The binder covers a helical surface of a type III secretion system protein from Rouxiella, where two stretches of the target chain present leucines and valines bordered by polar and charged side chains. The binder is a 63-residue minibinder that meets this surface with two helices. All structures and effects described here are predicted, and none rests on a measurement.

Target sequence: MHRKYSILLKHSEALKSQNHLKLIKLQKEYECLLKQNQLLCSQQMTVLELIKSLQICGLTDRAELFSVQRKLAVLRRQLLALAQQQQTIDEKIKQNIQMIIDAKMILNATKRKVDKYIYLQQDFLSKRALQLNQQDESEMEEIILWRK

Starting binder sequence: SRRRIIRELREEVEKLQQKLSDLLQELAQNKGNPKVQKKIFRRLGKVQERKERIQKELAEIEA

Backbone model:
């Protein structure tokens, strides 16, 4: 009985440590995804400002107009590519958030199991100590009666 | 092998995207220099076209 609780406690503590490390890894990944999102936002703002500066230019001839339109086409294609990358990062963030929520729930369940096995082990040891004291008291009472 | 080719093409796309990001930053830093900007736009266009060709190849291989 006592040996069984010790084995269960050791296993539960190992699972708790493994689940804690999984949570930490997911949290680090979340921070990395946020940094990537910030970089993509900054790059999109840079492209938008460049587009604005080209559209404000006074255009005087057909060759200049074609040159500006080619530059705008390049910038607009890059803006689209950045927006697609940001959508992918947003999806990864949503998935990562759900994985963090799930990992927290699993970790909390493991923490409760560890606490339960600690309590059961201590309860068993307390009852065994009480039984040994009762046995000693019964043996002493028998000895006293025998001498009278 | 097919998996090695896909990995190599994906790595090249990542390198090209980093180059596009560097060129965009360089372009923003040189707003007052038209000759430098013209060269940067030309390179930006070429790198973007190469990235798109590789992405089309990846889509065909993965289909």
């Amino acid at each position: 009985m006592h040996r069984k609780y010790s084995i269960l406690l050791k296993h539960s503590e190992a699972l708790k440590s493994q689940n804690h490390l999984k949570l930490i890894k997911l949290q680090k990944e979340y921070e990395c995804l946020l940094k990537q999102n910030q970089l993509l936002c900054s790059q999109q703002m840079t492209v938008l400002e460049l587009i604005k500066s080209l559209q404000i230019c006074g255009l005087t001839d057909r060759a200049e107009l074609f040159s500006v339109q080619r530059k705008l086409a390049v910038l607009r294609r890059q803006l689209l590519a950045l927006a697609q990358q940001q959508q992918t990062i947003d999806e990864k963030i949503k998935q990562n958030i759900q994985m963090i929520i799930d990992a927290k729930m699993i970790l909390n369940a493991t923490k409760r199991k560890v606490d339960k096995y600690i309590y059961l082990q201590q309860d068993f040891l307390s009852k065994r100590a009480l039984q040994l004291n009762q046995q000693d008291e019964s043996e002493m009472e028998e000895i006293i009666l025998w001498r009278k | 092998s097919r998996r090695r080719i896909i990995r190599e093409l994906r790595e090249e796309v990542e390198k090209l995207q980093q180059k596009l990001s560097d060129l965009l930053q360089e372009l923003a830093q040189n707003k007052g220099n038209p000759k430098v900007q013209k060269k940067i736009f030309r390179r930006l266009g070429k790198v973007q076209e190469r990235k798109e060709r590789i992405q089309k190849e990846l889509a065909e291989i993965e289909a």

On binder helix 1, L20, L24 and L27 rest against target Q78, V47 and L50, respectively, and S21 hydrogen-bonds to target Q43. On helix 2, F41 lies against target K71 and L75, L44 against target V74, and Q48 against target R77, which also forms a salt bridge with binder E52. Each variant is made from, and compared with, the best design so far, called the parent. Residues belong to the binder unless marked as the target's.

In silico, the affinity of the L20->M, F41->Y variant declines relative to the parent. No reliable pose emerges, so the new contacts are unknown. Tyrosine may bring an unwelcome hydroxyl near target L75, or the flexible methionine may sit less well against target Q78.

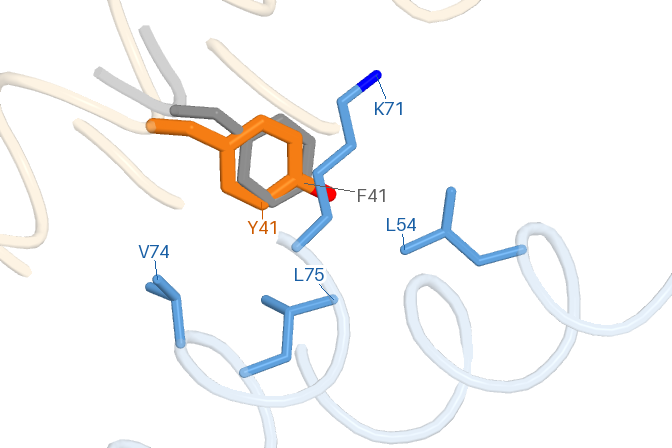
F41->Y beside target L54, K71, V74 and L75, with the old side chain in gray, the new one in orange and target residues in blue. Only one of the repeated predictions is pictured each time, with dashes for its possible hydrogen bonds; the text counts only contacts that most of the models share.

With L24->T and F41->D in place, predicted binding is much weaker than for the parent. The binder cannot be placed with confidence. Both mutations put polar groups where hydrophobic side chains meet target V47 and L75, and burying them, especially the charged aspartate, is probably costly.

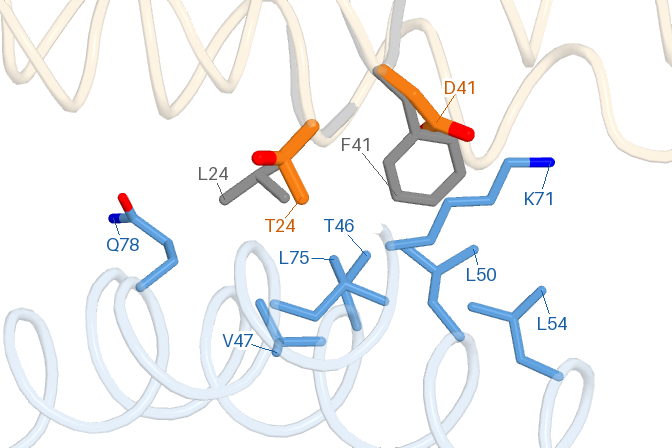
F41->D and L24->T laid onto the parent's pose, near target V47, L50, K71 and L75.

Introducing L24->V and A28->L greatly raises the binder's predicted affinity. V24 keeps the contact with target V47 and adds target T46, while L28 settles against T46, which alanine only grazes. On helix 2, Q48 gains packing against target V74 and a hydrogen bond to its backbone. A shorter side chain at 24 and a longer one at 28 may let both helices seat more closely. This variant becomes the parent.

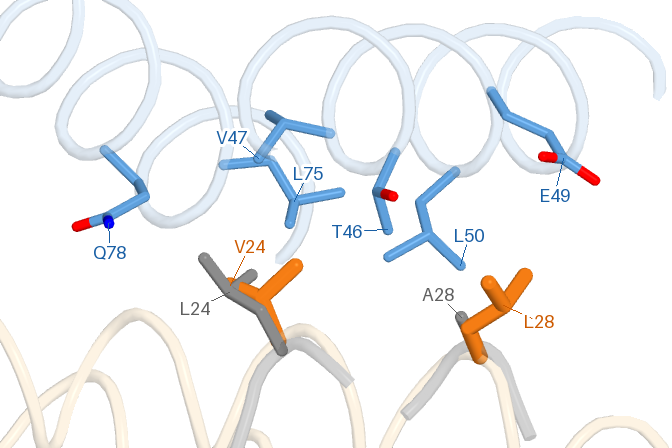
L24->V and A28->L with target T46, V47, E49 and L50.

The computed affinity of the S21->L, L28->I variant falls far below the parent's. L21 trades the hydrogen bond to target Q43 for packing against target Q43 and L82, I28 touches target L50 as well as T46, and Q17 gains a hydrogen bond to target Q78. However, the parent's salt bridge from loop residue K31 to target E49 disappears, as does the bond from Q48 to the target backbone. The added packing apparently does not repay these polar losses.

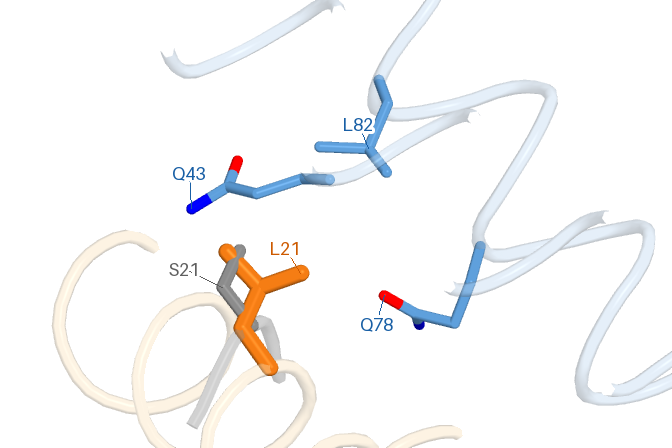
S21->L with target Q43, Q78 and L82.

With F41->M and E52->R in place, modelled binding is much weaker than for the parent. The pose is uncertain, but chemistry suggests two causes: methionine lacks the broad ring that covers target K71 and L75, and arginine replaces the attraction to target R77 with a like charge.

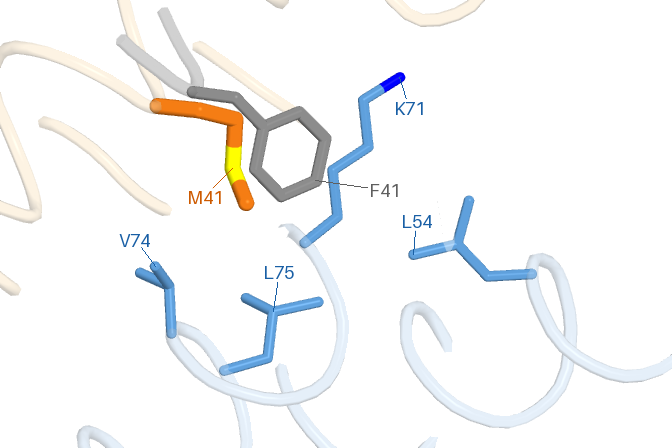
F41->M with target L54, K71, V74 and L75.

Introducing L20->F and E52->D sharply lowers predicted affinity. No dependable complex is obtained. The ring may be too bulky beside target Q78, and aspartate, although still acidic, may be too short to reach target R77 from position 52.

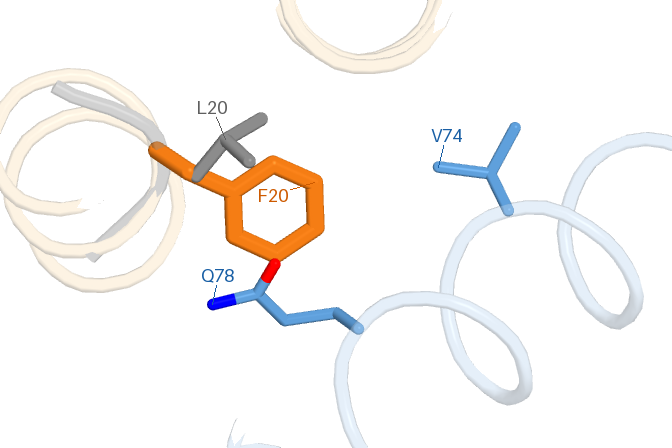
L20->F laid onto the parent's pose, near target V74 and Q78.

In silico, the affinity of the Q17->E, Q25->M variant is on par with the parent's. E17 stays against target Q85 and adds a hydrogen bond to it, while M25 gives up a marginal contact with target T46. F41 also reaches target V74. These changes bring no net advantage, and the parent is retained.

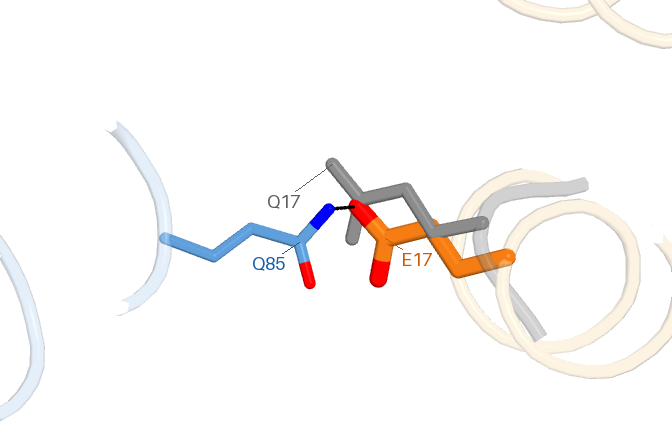
Q17->E with target Q85.

With Q17->Y and G45->I in place, binding is predicted to be weaker than for the parent. Y17 preserves the packing against target Q85, I45 presses on target V74 where glycine hardly reaches it, and F41 also gains contact with V74. The contacts do not explain the decline.

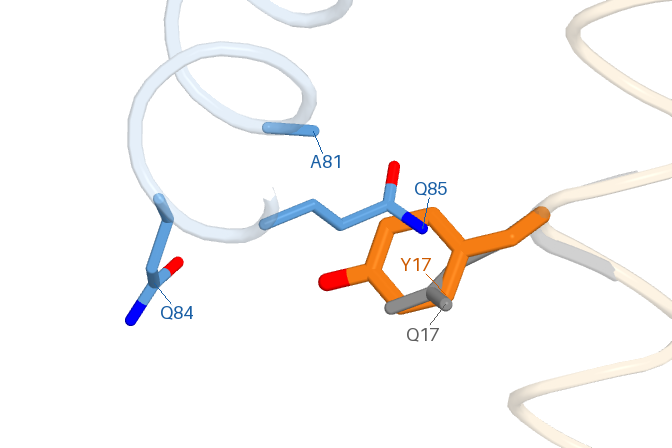
Q17->Y with target A81, Q84 and Q85.

Introducing S21->G and Q29->A leaves predicted affinity about the same. G21 loses the hydrogen bond to target Q43 and only brushes target Q43 and Q78, position 29 has no lasting contact before or after, and F41 picks up target V74. The serine's hydrogen bond thus seems dispensable. Neither mutation is carried forward.

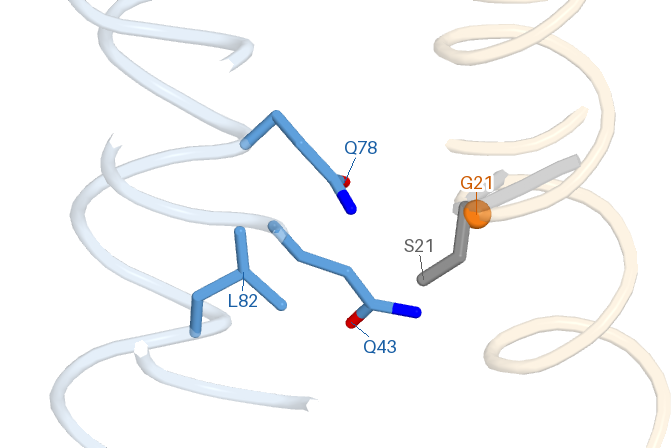
S21->G with target Q43, Q78 and L82.

The computed affinity of the V24->R, L44->W variant declines steeply relative to the parent. The binder adopts a different pose. R24 leaves target T46 and V47 for target A83, Q86 and a salt bridge with D90, while W44 leaves target V74 for target Q44, L48, L79 and A83. The original interface probably cannot accommodate one or both of these large side chains.

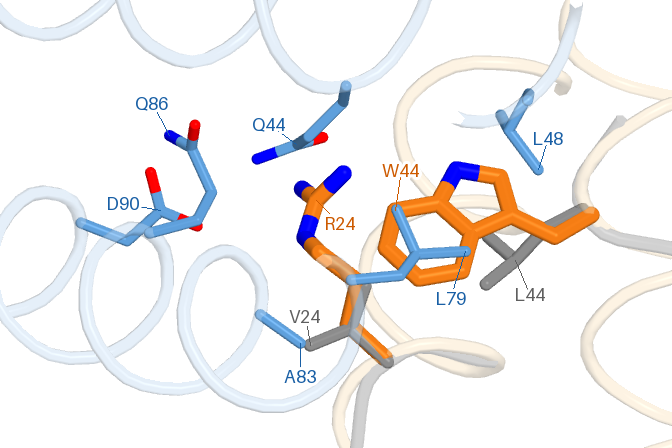
V24->R and L44->W, with the parent laid onto the new pose, near target Q44, L48, L79, A83, Q86 and D90.

With L28->V and F41->E in place, expected binding is far weaker than for the parent. The variant has no well-defined position on the target. Glutamate could in principle pair with target K71, but the result suggests that this site needs nonpolar cover. The shorter valine may also lose contact with target T46.

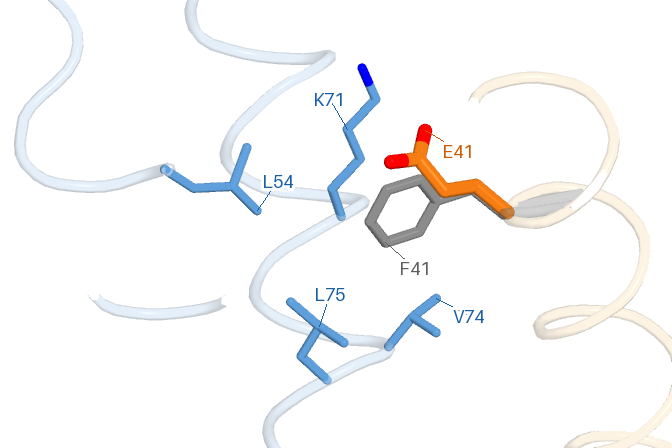
F41->E laid onto the parent's pose, near target L54, K71, V74 and L75.

Introducing Q17->K and K31->E greatly lowers modelled affinity. K17 does not hold the contact with target Q85, and Q48 loses its packing against target V74. Position 31 switches its salt bridge from target E49 to target R77, on the other stretch of the site, so the charge reversal may pull the binder out of register.

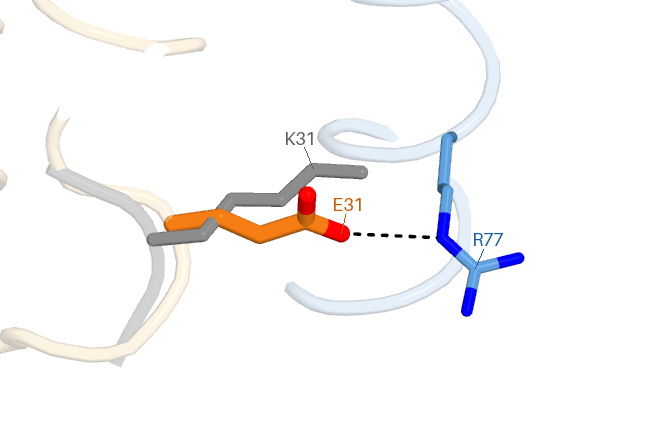
K31->E with target R77, the parent laid onto the new pose.

In silico, the affinity of the L44->E, G45->P variant drops far below the parent's. Its contacts cannot be assigned reliably. Glutamate puts a charge where leucine meets target V74, and proline, which lacks a backbone amide hydrogen, probably distorts helix 2.

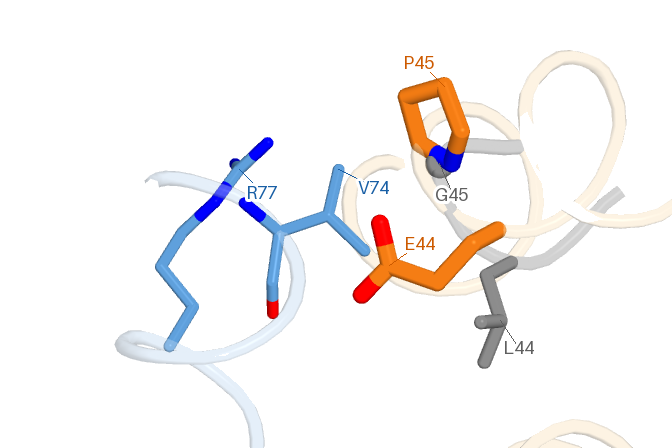
L44->E and G45->P laid onto the parent's pose, near target V74 and R77.

With K15->R and V24->L in place, predicted binding is much weaker than for the parent. Position 15 makes no stable target contact with either side chain. L24 keeps target V47 but loses target T46, and Q48 loses both its packing and its hydrogen bond at target V74. This reverses gains seen when valine was introduced and points to position 24 as the likely cause, although K15->R is not tested alone.

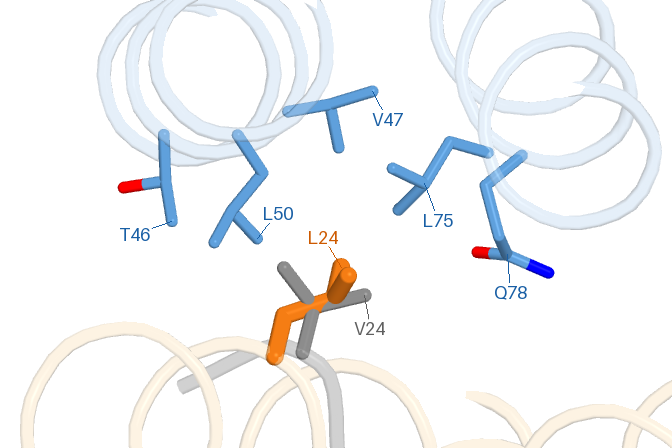
V24->L with target T46, V47, L50, L75 and Q78.

Introducing Q25->K and F41->A strongly lowers computed affinity. No convincing binding arrangement is found. Because Q25 only skims target T46 in the parent, removal of the ring from target K71 and L75 is the more plausible cause.

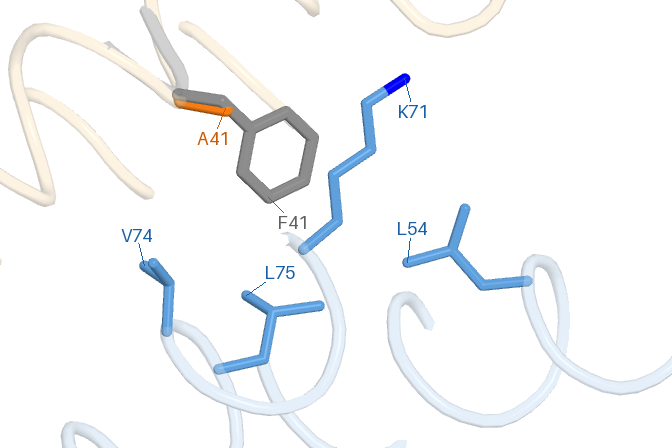
F41->A laid onto the parent's pose, near target L54, K71, V74 and L75.

The predicted affinity of the Q17->K, E49->D variant improves over the parent's. K17 lies against target Q85, as glutamine does. Binder E49 has no stable partner, whereas D49 forms a salt bridge with target R77. Q48 gains a hydrogen bond to that arginine and loses its packing against target V74, which F41 now contacts. The fuller network around target R77 is a likely explanation, though the two mutations are not separated. Both are carried into the new parent.

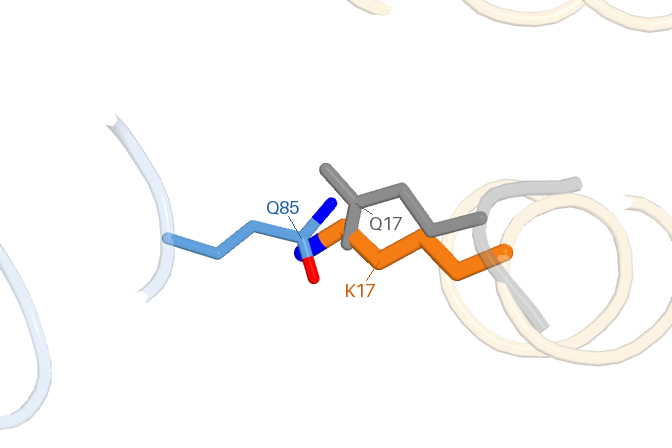
Q17->K with target Q85.

With V24->M and Q48->F in place, modelled binding is weaker than for this parent. M24 loses target T46 and spreads over target V47, L50, L75 and Q78. F48 lies against target V74, R77 and Q78 but cannot make glutamine's hydrogen bonds. S21 and L28 gain packing against target Q43 and E49, respectively, and Q25 hydrogen-bonds to target T46. The broader contact apparently fails to replace the fit of valine, the bonds of glutamine, or both.

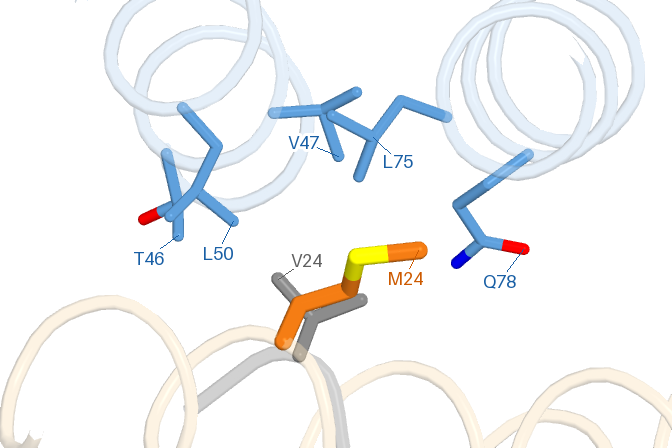
V24->M with target T46, V47, L50, L75 and Q78.

The best design overall carries Q17->K, L24->V, A28->L and E49->D. It has a confidently modelled interface and is predicted to bind far better than the starting binder.

Final binder sequence: SRRRIIRELREEVEKLKQKLSDLVQELLQNKGNPKVQKKIFRRLGKVQDRKERIQKELAEIEA

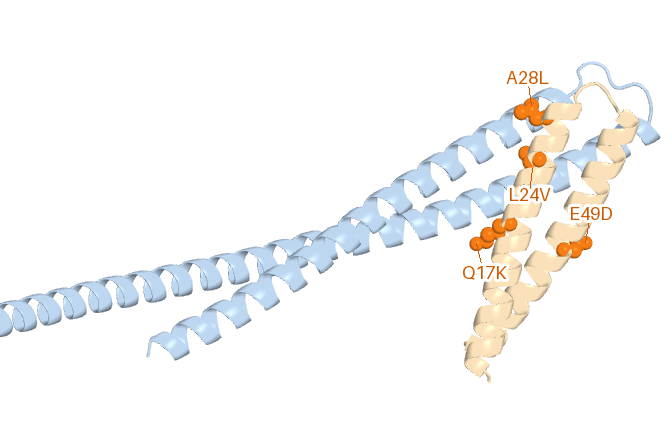
The whole final complex, with the target in pale blue, the binder in pale orange and the side chains that differ from the start as orange spheres.

The predictions favor a binder with closely sized hydrophobic side chains at the center of the site. On helix 1, these are a compact valine at 24 against target T46 and V47, and leucines at 20, 27 and 28 against target Q78, L50 and T46. On helix 2, they are L44 against target V74 and F41 across target K71, V74 and L75. Every variant that replaces F41 fares worse, although each also carries a second mutation.

Around this center, the predictions favor complementary polar groups: lysine at 31 for target E49, glutamine at 48 for the target V74 backbone and R77, and aspartate at 49 with glutamate at 52 for the same arginine. Positions 17, 21, 25 and 29 tolerate at least some change. The predictions argue against charged or oversized side chains in the hydrophobic center, proline within helix 2, charge reversal at 31 or 52, and exchanging the polar links of K31 and Q48 for extra packing.